User: The target is a heptosyltransferase family protein from Serratia symbiotica.

Target sequence: MRSSNFFVTQQKNIVINPYASHNDRSLSEAQISEIVNGLNSTGDNIIILDYKKQLTNSDYPQAKLLYTPTLYHVMAAVFLSDFVITLDTSLVHISAMYNKKLIGIYRDVSKNNILWDPGYNNGHQIFTLHHRLYQDMLVIKKVIELKKTLI

Starting minibinder: MKLSKKIIKELYEVANFIIEYAKEKGYSDSEIEKLIKLFVFSVYLAEGVKISKKKLKKLVKKVFEKLLKN

The two are predicted to dock like this:
Amino acid sequence: MRSSNFFVTQQKNIVINPYASHNDRSLSEAQISEIVNGLNSTGDNIIILDYKKQLTNSDYPQAKLLYTPTLYHVMAAVFLSDFVITLDTSLVHISAMYNKKLIGIYRDVSKNNILWDPGYNNGHQIFTLHHRLYQDMLVIKKVIELKKTLI
Amino acid sequence: MKLSKKIIKELYEVANFIIEYAKEKGYSDSEIEKLIKLFVFSVYLAEGVKISKKKLKKLVKKVFEKLLKN
């Protein structure tokens, strides 16, 4: 696997993690597509972490799907990134280790909001009011808007 | 303590990914070595394993020399 297939040195490399441990906190394919399309105008390079190999390149032609079979592959992707969009997972703390600009999408549930709080100036939380994240397209629009202001 | 041999092998694979990117970006050998040092240290932090500065330098030089010769 070569880094040049996924990361572009002349662009900002945005890493998106669409999966949490539970489907209710994970992005749908429609939500992933909305983020990719909404960020297309920025000229940034978009990399989607696909640790289960469940996504299809033809469904996301303006992004790159990176297979991350181990924690160290995830860590390397974050290490090389310029910006991270993720869910309320341990990837938030990996991003904090490297002081990466980050938007995390959280359900409005107190325990996960504390456990996976970014806890650093470059880390930002956006909350969904829905119990099932995949039902909330409005929160996705808010992520896109915030990303564009955080250049 | 030490990282397992399995983890060390995975570290070489992933370190090579970082070295390829850094070379394409135009980083010097010295800058690339610093990047690998930071990344390797972060792996030790993630595993909860302590490493001295001296041992870290030795490991990083080994990784860098092995991967750069290929």

All structures and binding outcomes here are computed predictions, not measurements.

The first candidate makes p.Glu10Arg, p.Glu13Asp and p.Phe17Leu in binder helix 1. Glu10 rests on target Tyr72, Glu13 grazes target His73, and Phe17 touches target Met1, Arg2, Ser3, Phe6, Phe7 and Leu80. Do these edits tend to improve or spoil binding?

Advisor: They are predicted to spoil it badly, leaving no reliable binding pose. Losing the well-connected aromatic ring may matter, but so may the charge reversal at position 10. The starting design remains the current lead.

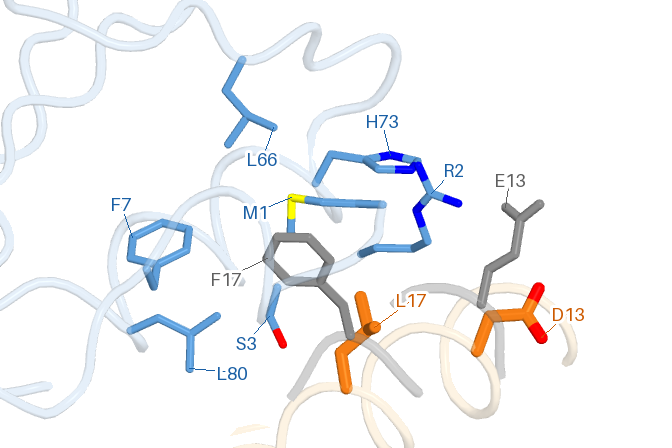
Edits p.Phe17Leu and p.Glu13Asp near target Ser3, Phe7, His73 and Leu80, with old side chains gray, new ones orange and target residues blue. Each close-up shows one of several predicted models, with close polar atoms joined by dashes; the description keeps to bonds found in a majority of the models.

User: Should p.Glu13Asn, p.Leu38Val, p.Phe39Ala and p.Ser42Asp go into affinity maturation? Glu13 skims target His73. In helix 2, Leu38 meets target Phe79, Phe39 covers target Met75, Ala76 and Phe79, and Ser42 touches target Met97 and Tyr98.

Advisor: No; they seem to undermine predicted binding severely, and the binder cannot be placed with confidence. Alanine may leave a hydrophobic patch uncovered while aspartate brings charge against it, though neither effect is isolated.

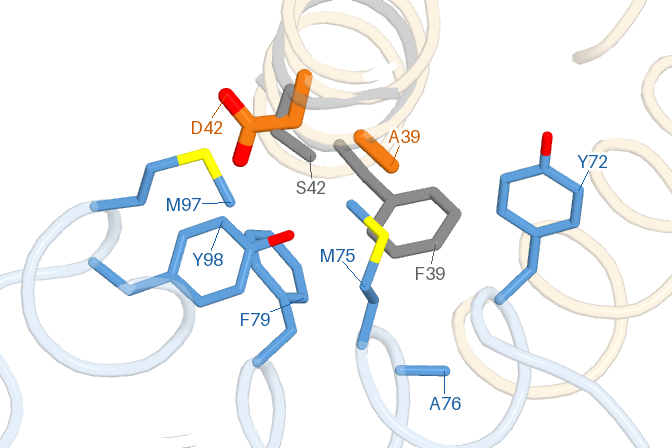
Edits p.Ser42Asp and p.Phe39Ala, overlaid on the earlier pose, near target Met75, Phe79 and Tyr98.

User: What do p.Tyr21Arg, p.Glu24Tyr, p.Leu45Trp and p.Glu47Asp do to affinity? Tyr21 lies against target Phe7, Thr9 and Leu80, Glu24 touches target Thr9, Leu45 brushes target Met97, and Glu47 hydrogen-bonds to target Tyr72.

Advisor: They sharply reduce predicted affinity, and no convincing complex forms. Possible causes include placing a charge where a ring meets nonpolar groups, and shortening the acid that reaches target Tyr72.

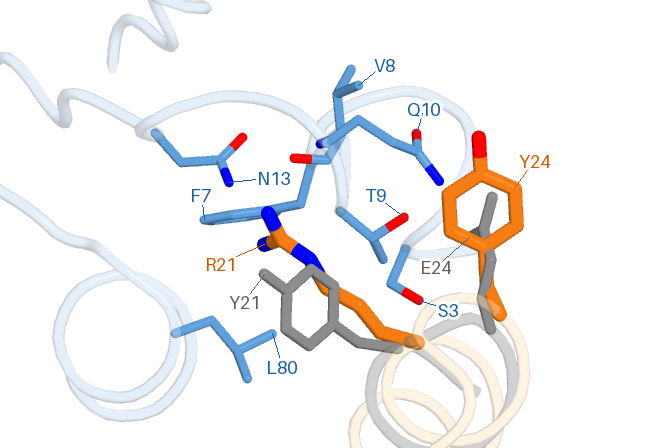
Edits p.Tyr21Arg and p.Glu24Tyr, overlaid on the earlier pose, near target Phe7, Thr9 and Leu80.

User: Binder Leu35, in helix 2, leans on target Phe79. Is p.Leu35Phe bad news for binding?

Advisor: Yes, very bad news in the prediction. The new ring still touches target Phe79, so the contacts don't explain the drop. Perhaps a larger, rigid side chain fits this spot less well than leucine.

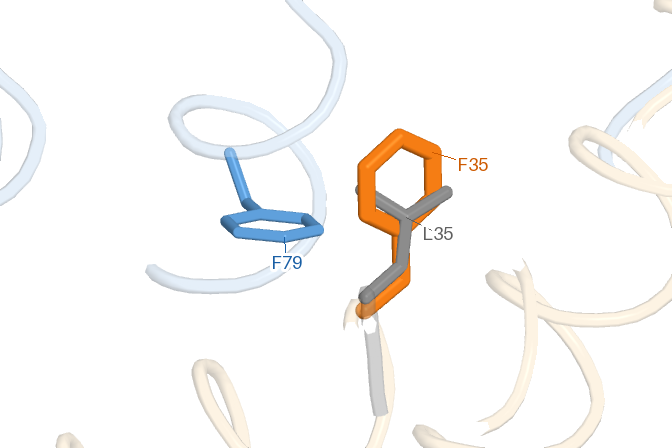
Edit p.Leu35Phe beside target Phe79.

User: Do p.Ile7Thr, p.Val14Lys, p.Lys50Asp and p.Leu68Ile improve or spoil binding? Ile7 touches target Tyr72, and Val14 sits against target Tyr72, His73 and Ala76. Lys50, in a loop, and Leu68, in helix 3, make no lasting target contact.

Advisor: They are expected to spoil it greatly, with no dependable pose. Lys14 is a plausible culprit, putting a long, charged chain where compact valine fits, but the other edits could contribute.

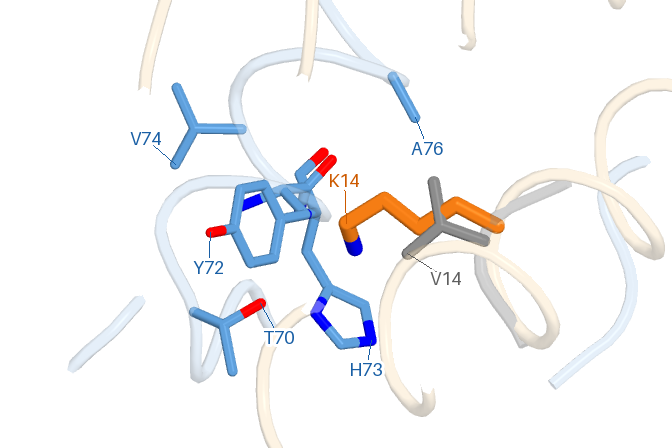
Edit p.Val14Lys, overlaid on the earlier pose, near target Tyr72, His73 and Ala76.

User: Should p.Val14Ala go forward on its own, changing that same valine beside target Tyr72, His73 and Ala76?

Advisor: No; it seems to undermine modelled binding. Ala14 keeps only target Tyr72, although binder Glu10 picks up target Thr70. Removing two methyl groups probably costs useful packing in this design.

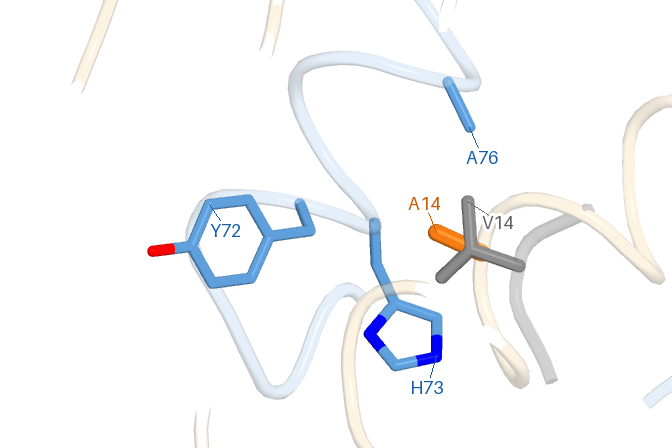
Edit p.Val14Ala beside target Tyr72, His73 and Ala76.

User: What happens to affinity with p.Phe17Leu, p.Glu24Asp and p.Phe39Leu? Phe17 meets the target's N-terminal stretch and Leu80, Glu24 its Thr9, and Phe39 its Met75, Ala76 and Phe79.

Advisor: Predicted affinity falls steeply, and no trustworthy pose emerges. Leucine is still hydrophobic, so the size and flat shape of one or both rings may be what counts.

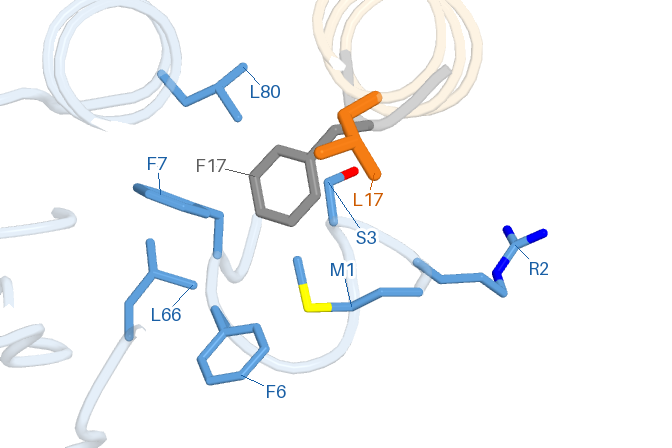
Edit p.Phe17Leu near target Met1, Arg2, Ser3, Phe7 and Leu80.

User: Binder Glu47, in helix 2, hydrogen-bonds to target Tyr72. Is p.Glu47Tyr bad news?

Advisor: Yes, computed binding is far weaker, and the binder's placement becomes uncertain. A carboxylate is a good acceptor for a tyrosine hydroxyl, and a bulky ring probably cannot reproduce that arrangement.

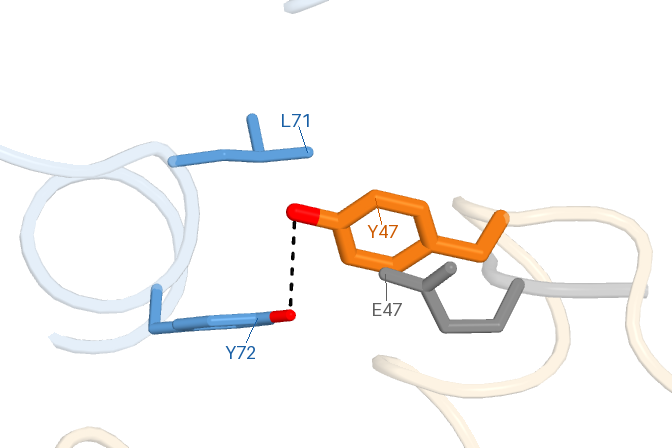
Edit p.Glu47Tyr near target Leu71 and Tyr72.

User: Binder Ser42 touches target Met97 and Tyr98, hydrogen-bonding to the latter. Does p.Ser42Val tend to improve or spoil binding?

Advisor: It tends to spoil it in the prediction. Val42 keeps both neighbours but loses the hydrogen bond. Binder Phe39 gains a backbone hydrogen bond to target Tyr98, and binder Val43 reaches target Met75, yet these apparently cannot replace serine's small, polar side chain.

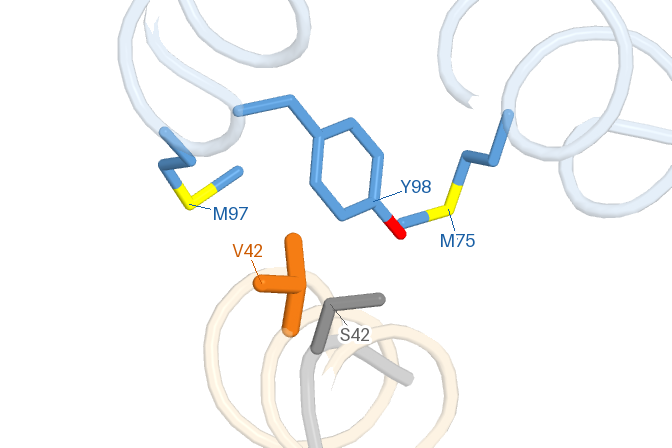
Edit p.Ser42Val near target Met75, Met97 and Tyr98.

User: Binder Asn16, in helix 1, has no consistent contact with the target. Should p.Asn16Gln go into affinity maturation?

Advisor: It is optional; predicted binding seems unaffected. Gln16 finds no steady partner either, which likely explains why a longer amide matters little. The current lead keeps Asn16.

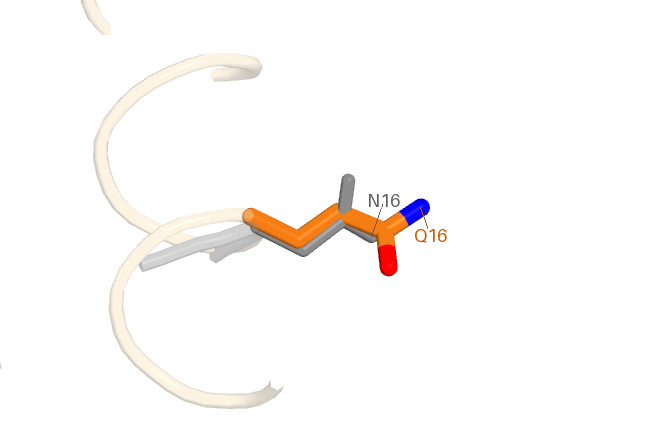
Edit p.Asn16Gln, with no target residue close enough to draw.

User: What do p.Glu20Ser, p.Glu24Asp, p.Lys25Asp and p.Phe39Leu do to affinity? Glu20 hydrogen-bonds to the backbone of target Ser3, Glu24 and Lys25 touch target Thr9, and Phe39 covers target Met75, Ala76 and Phe79.

Advisor: They greatly reduce predicted affinity, leaving no credible pose. Both candidates carrying Leu39 fare badly, hinting that the ring matters, but both also carry Asp24, so the cause stays open.

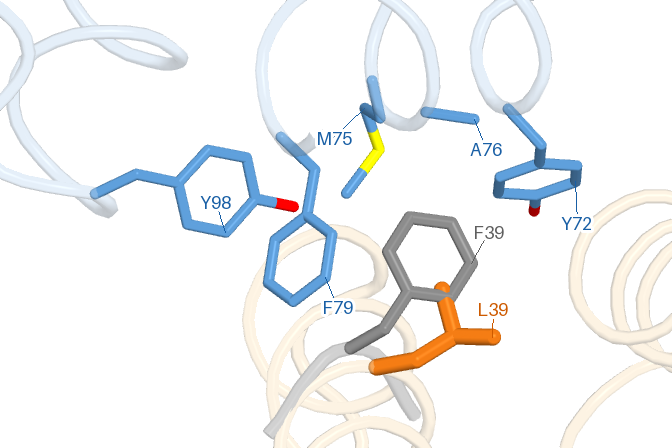
Edit p.Phe39Leu, overlaid on the earlier pose, near target Met75, Ala76 and Phe79.

User: Binder Leu38, in helix 2, rests against target Phe79. Is p.Leu38Glu bad news for binding?

Advisor: No, it's good news for predicted binding, and this candidate becomes the current lead. Glu38 still touches target Phe79, and binder Glu10 adds target Thr70. These contacts don't clearly explain the gain. Glutamate's methylene groups may preserve the packing while its charged tip faces water.

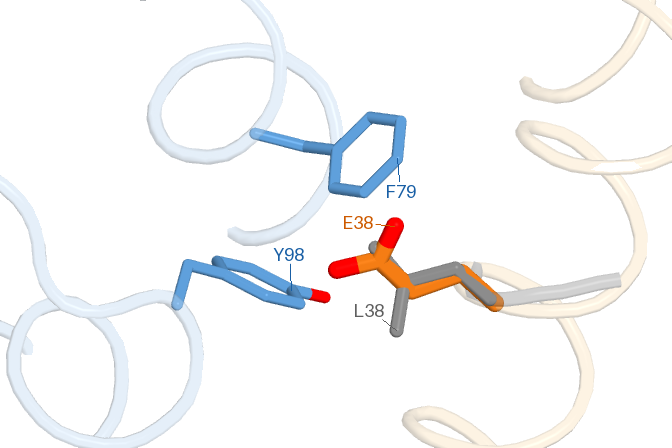
Edit p.Leu38Glu near target Phe79 and Tyr98.

User: Do p.Glu13Val, p.Val14Ala and p.Phe39Tyr improve or spoil binding? Glu13 grazes target His73, Val14 meets target Tyr72 and His73, and Phe39 lies on target Met75, Ala76 and Phe79.

Advisor: They are predicted to spoil it severely. Val13 settles against target His73, while Ala14 loses that contact. Tyr39 keeps the ring's neighbours and hydrogen-bonds to the backbone of target Tyr72. Burying its hydroxyl may cost more than the bond returns, though the other edits could share the blame.

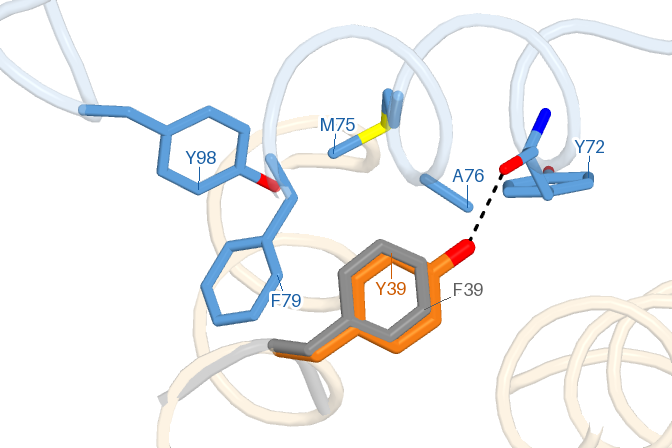
Edit p.Phe39Tyr near target Tyr72, Met75, Ala76 and Phe79.

User: Should p.Phe17Leu, p.Tyr21Phe, p.Glu38Gln and p.Val43Ile go forward? Phe17 and Tyr21 both meet the target's N-terminal stretch and Leu80, Glu38 touches its Phe79, and Val43 its Tyr72.

Advisor: No; they seem to undermine computed binding. Leu17 holds target Met1, Arg2 and Ser3 but loses Phe6, Phe7 and Leu80, and binder Ile18 loses target Ala76. Phe21 and Gln38 retain the earlier contacts, and Ile43 adds target Met75, so leucine's shorter reach at position 17 is the likeliest cause.

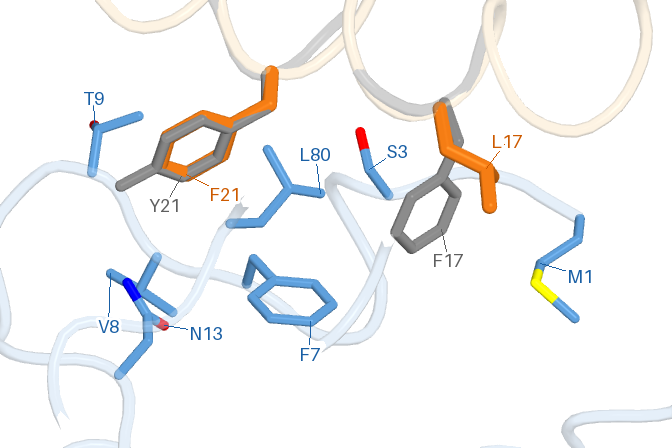
Edits p.Phe17Leu and p.Tyr21Phe near target Ser3, Phe7, Thr9 and Leu80.

User: What do p.Ile7Thr, p.Tyr21Phe and p.Glu24Leu, all in helix 1, do to affinity? Ile7 touches target Tyr72, Tyr21 lies against target Phe7, Thr9 and Leu80, and Glu24 meets target Thr9.

Advisor: They raise predicted affinity, and all three join Glu38 in the current lead. Thr7 adds a hydrogen bond to target Tyr72, Phe21 adds target Val8 to its neighbours, and Leu24 shifts to target Ser4. A more hydrophobic face against the target's N-terminal stretch may help, as may the new bond, but no edit is isolated.

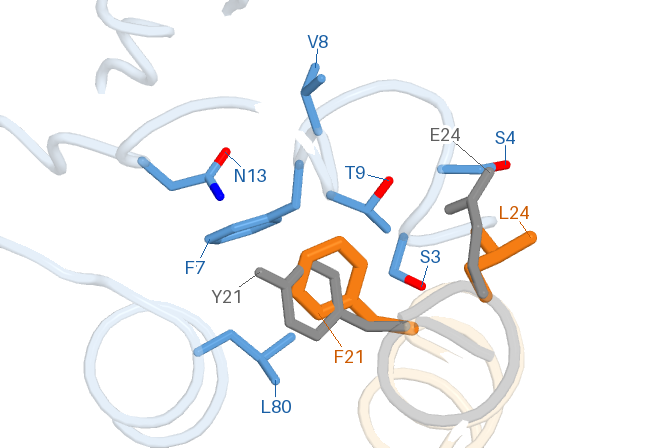
Edits p.Tyr21Phe and p.Glu24Leu near target Ser4, Phe7, Val8 and Thr9.

User: Are p.Glu10Gln, p.Val14Ala, p.Phe21Tyr and p.Val43Ile bad news? Glu10, Val14 and Val43 all touch target Tyr72, Val14 also meets target His73, and Phe21 sits on target Phe7, Val8, Thr9 and Leu80.

Advisor: Neither good nor bad in the prediction, so the current lead stands. Gln10 adds target Thr70, Tyr21 hydrogen-bonds to the backbone of target Val8, and Ile43 stays on target Tyr72. Meanwhile Ala14 loses target His73 and binder Thr7 loses its hydrogen bond. Gains and losses may cancel.

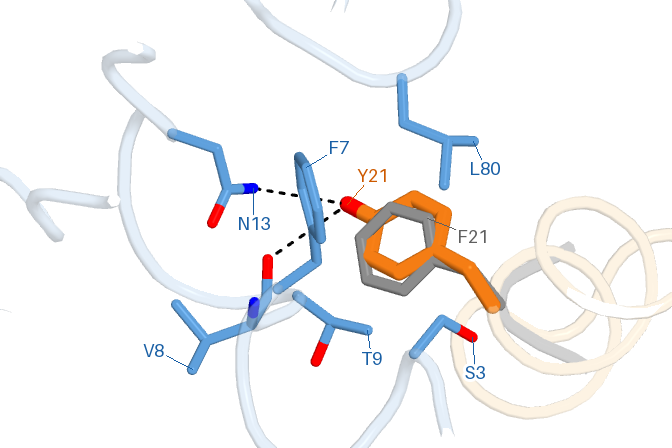
Edit p.Phe21Tyr near target Phe7, Val8, Thr9 and Leu80.

User: Do p.Val14Ala, p.Glu20Asp, p.Val43Ile and p.Ala46Val improve or spoil binding? Val14 touches target Tyr72 and His73, Glu20 bonds to the backbone of target Ser3, Val43 meets target Tyr72, and Ala46 rests on target Met75.

Advisor: They tend to improve modelled binding, and all four enter the current lead. Asp20 keeps the Ser3 bond, forms a salt bridge with target Arg2, and hydrogen-bonds to the backbone and side chain of target Ser4. Val46 adds target Met97, while Ala14 and Ile43 touch only target Tyr72. Elsewhere, binder Leu24 gains target Thr9, binder Thr7 loses its hydrogen bond, and binder Phe17 loses target Phe6.

Since Ala14 and Ile43 also appear in the preceding, neutral candidate, the shorter acid's polar network and valine's extra packing are the likelier sources of the gain.

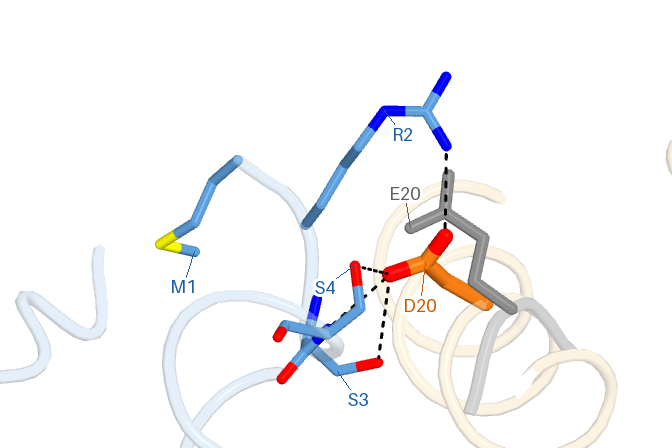
Edit p.Glu20Asp near target Arg2, Ser3 and Ser4.

User: Should p.Asp20Thr, p.Phe21Trp and p.Phe39Glu go into affinity maturation? Asp20 bonds to target Arg2, Ser3 and Ser4, Phe21 touches target Phe7, Val8, Thr9 and Leu80, and Phe39 covers target Met75, Ala76 and Phe79.

Advisor: No; predicted binding is far weaker, with no reliable placement. Threonine cannot form the salt bridge, tryptophan may be too large, and glutamate brings charge to a hydrophobic patch. Any of these could be responsible.

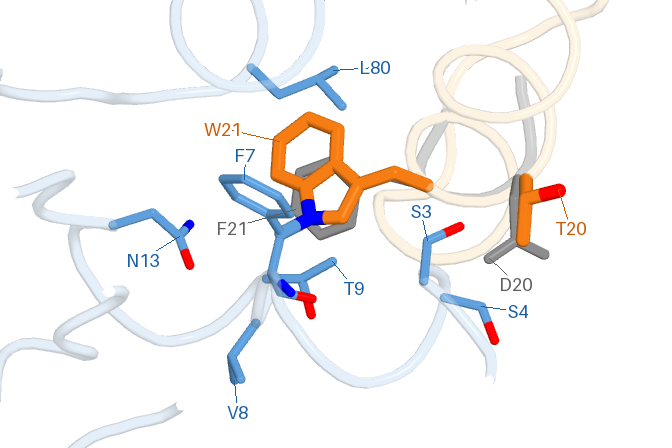
Edits p.Phe21Trp and p.Asp20Thr, overlaid on the earlier pose, near target Ser3, Ser4, Phe7 and Leu80.

User: What do p.Asp20Ser, p.Phe21Val and p.Glu47Leu do to affinity? Asp20 and Phe21 have those same partners, and Glu47 both touches and hydrogen-bonds to target Tyr72.

Advisor: They sharply reduce expected affinity. Ser20 merely brushes target Ser4, Val21 keeps only target Phe7 and Leu80, and Leu47 touches target Tyr72 without a hydrogen bond. Binder Leu24 also loses target Thr9. Binder Ile43 gains target Met75, probably too little to offset so many losses.

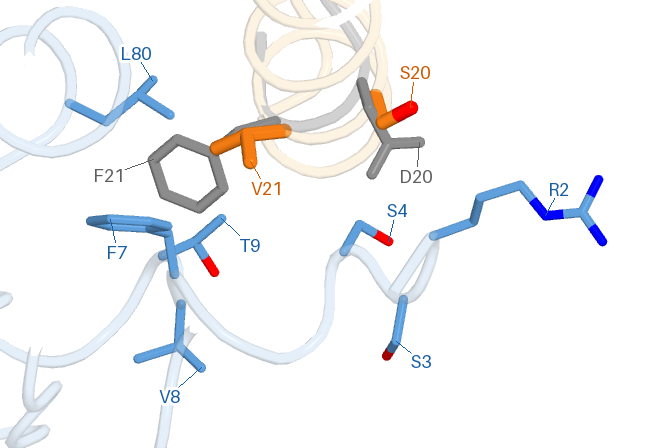
Edits p.Phe21Val and p.Asp20Ser near target Arg2, Ser4, Phe7 and Leu80.

User: Which design comes out best, and what does this target want from a binder?

Advisor: The current lead, predicted to bind far better than the start and with a confidently modelled interface. It carries p.Ile7Thr, p.Val14Ala, p.Glu20Asp, p.Tyr21Phe, p.Glu24Leu, p.Leu38Glu, p.Val43Ile and p.Ala46Val.

Final sequence: MKLSKKTIKELYEAANFIIDFAKLKGYSDSEIEKLIKEFVFSIYLVEGVKISKKKLKKLVKKVFEKLLKN

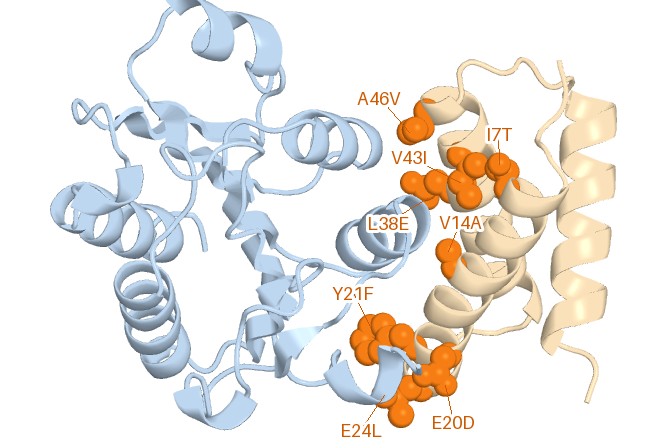
The final complex, with the target pale blue, the binder pale orange and side chains that differ from the start as orange spheres.

The predictions favor a hydrophobic centre built on three binder phenylalanines: Phe17 and Phe21 against the target's N-terminal stretch and Leu80, and Phe39 on its helical Met75, Ala76 and Phe79. Tyrosine also seems tolerated at position 21. Aliphatic side chains surround them, with binder Ile18 and Leu35 on target Phe79, Leu24 on target Ser4 and Thr9, Ile43 on target Tyr72, and Val46 on target Met75 and Met97.

They also favor well-placed polar groups: Asp20 for target Arg2, Ser3 and Ser4, Ser42 for target Tyr98, and Glu47 for target Tyr72. Glutamate does better than leucine at binder position 38. Position 14 suits a small nonpolar residue, although alanine alone is predicted to weaken binding.

The single edits argue against phenylalanine at 35, valine at 42 and tyrosine at 47. Less directly, the combined edits argue against removing the rings at 17, 21 or 39, or placing charge at 14, 21 or 39.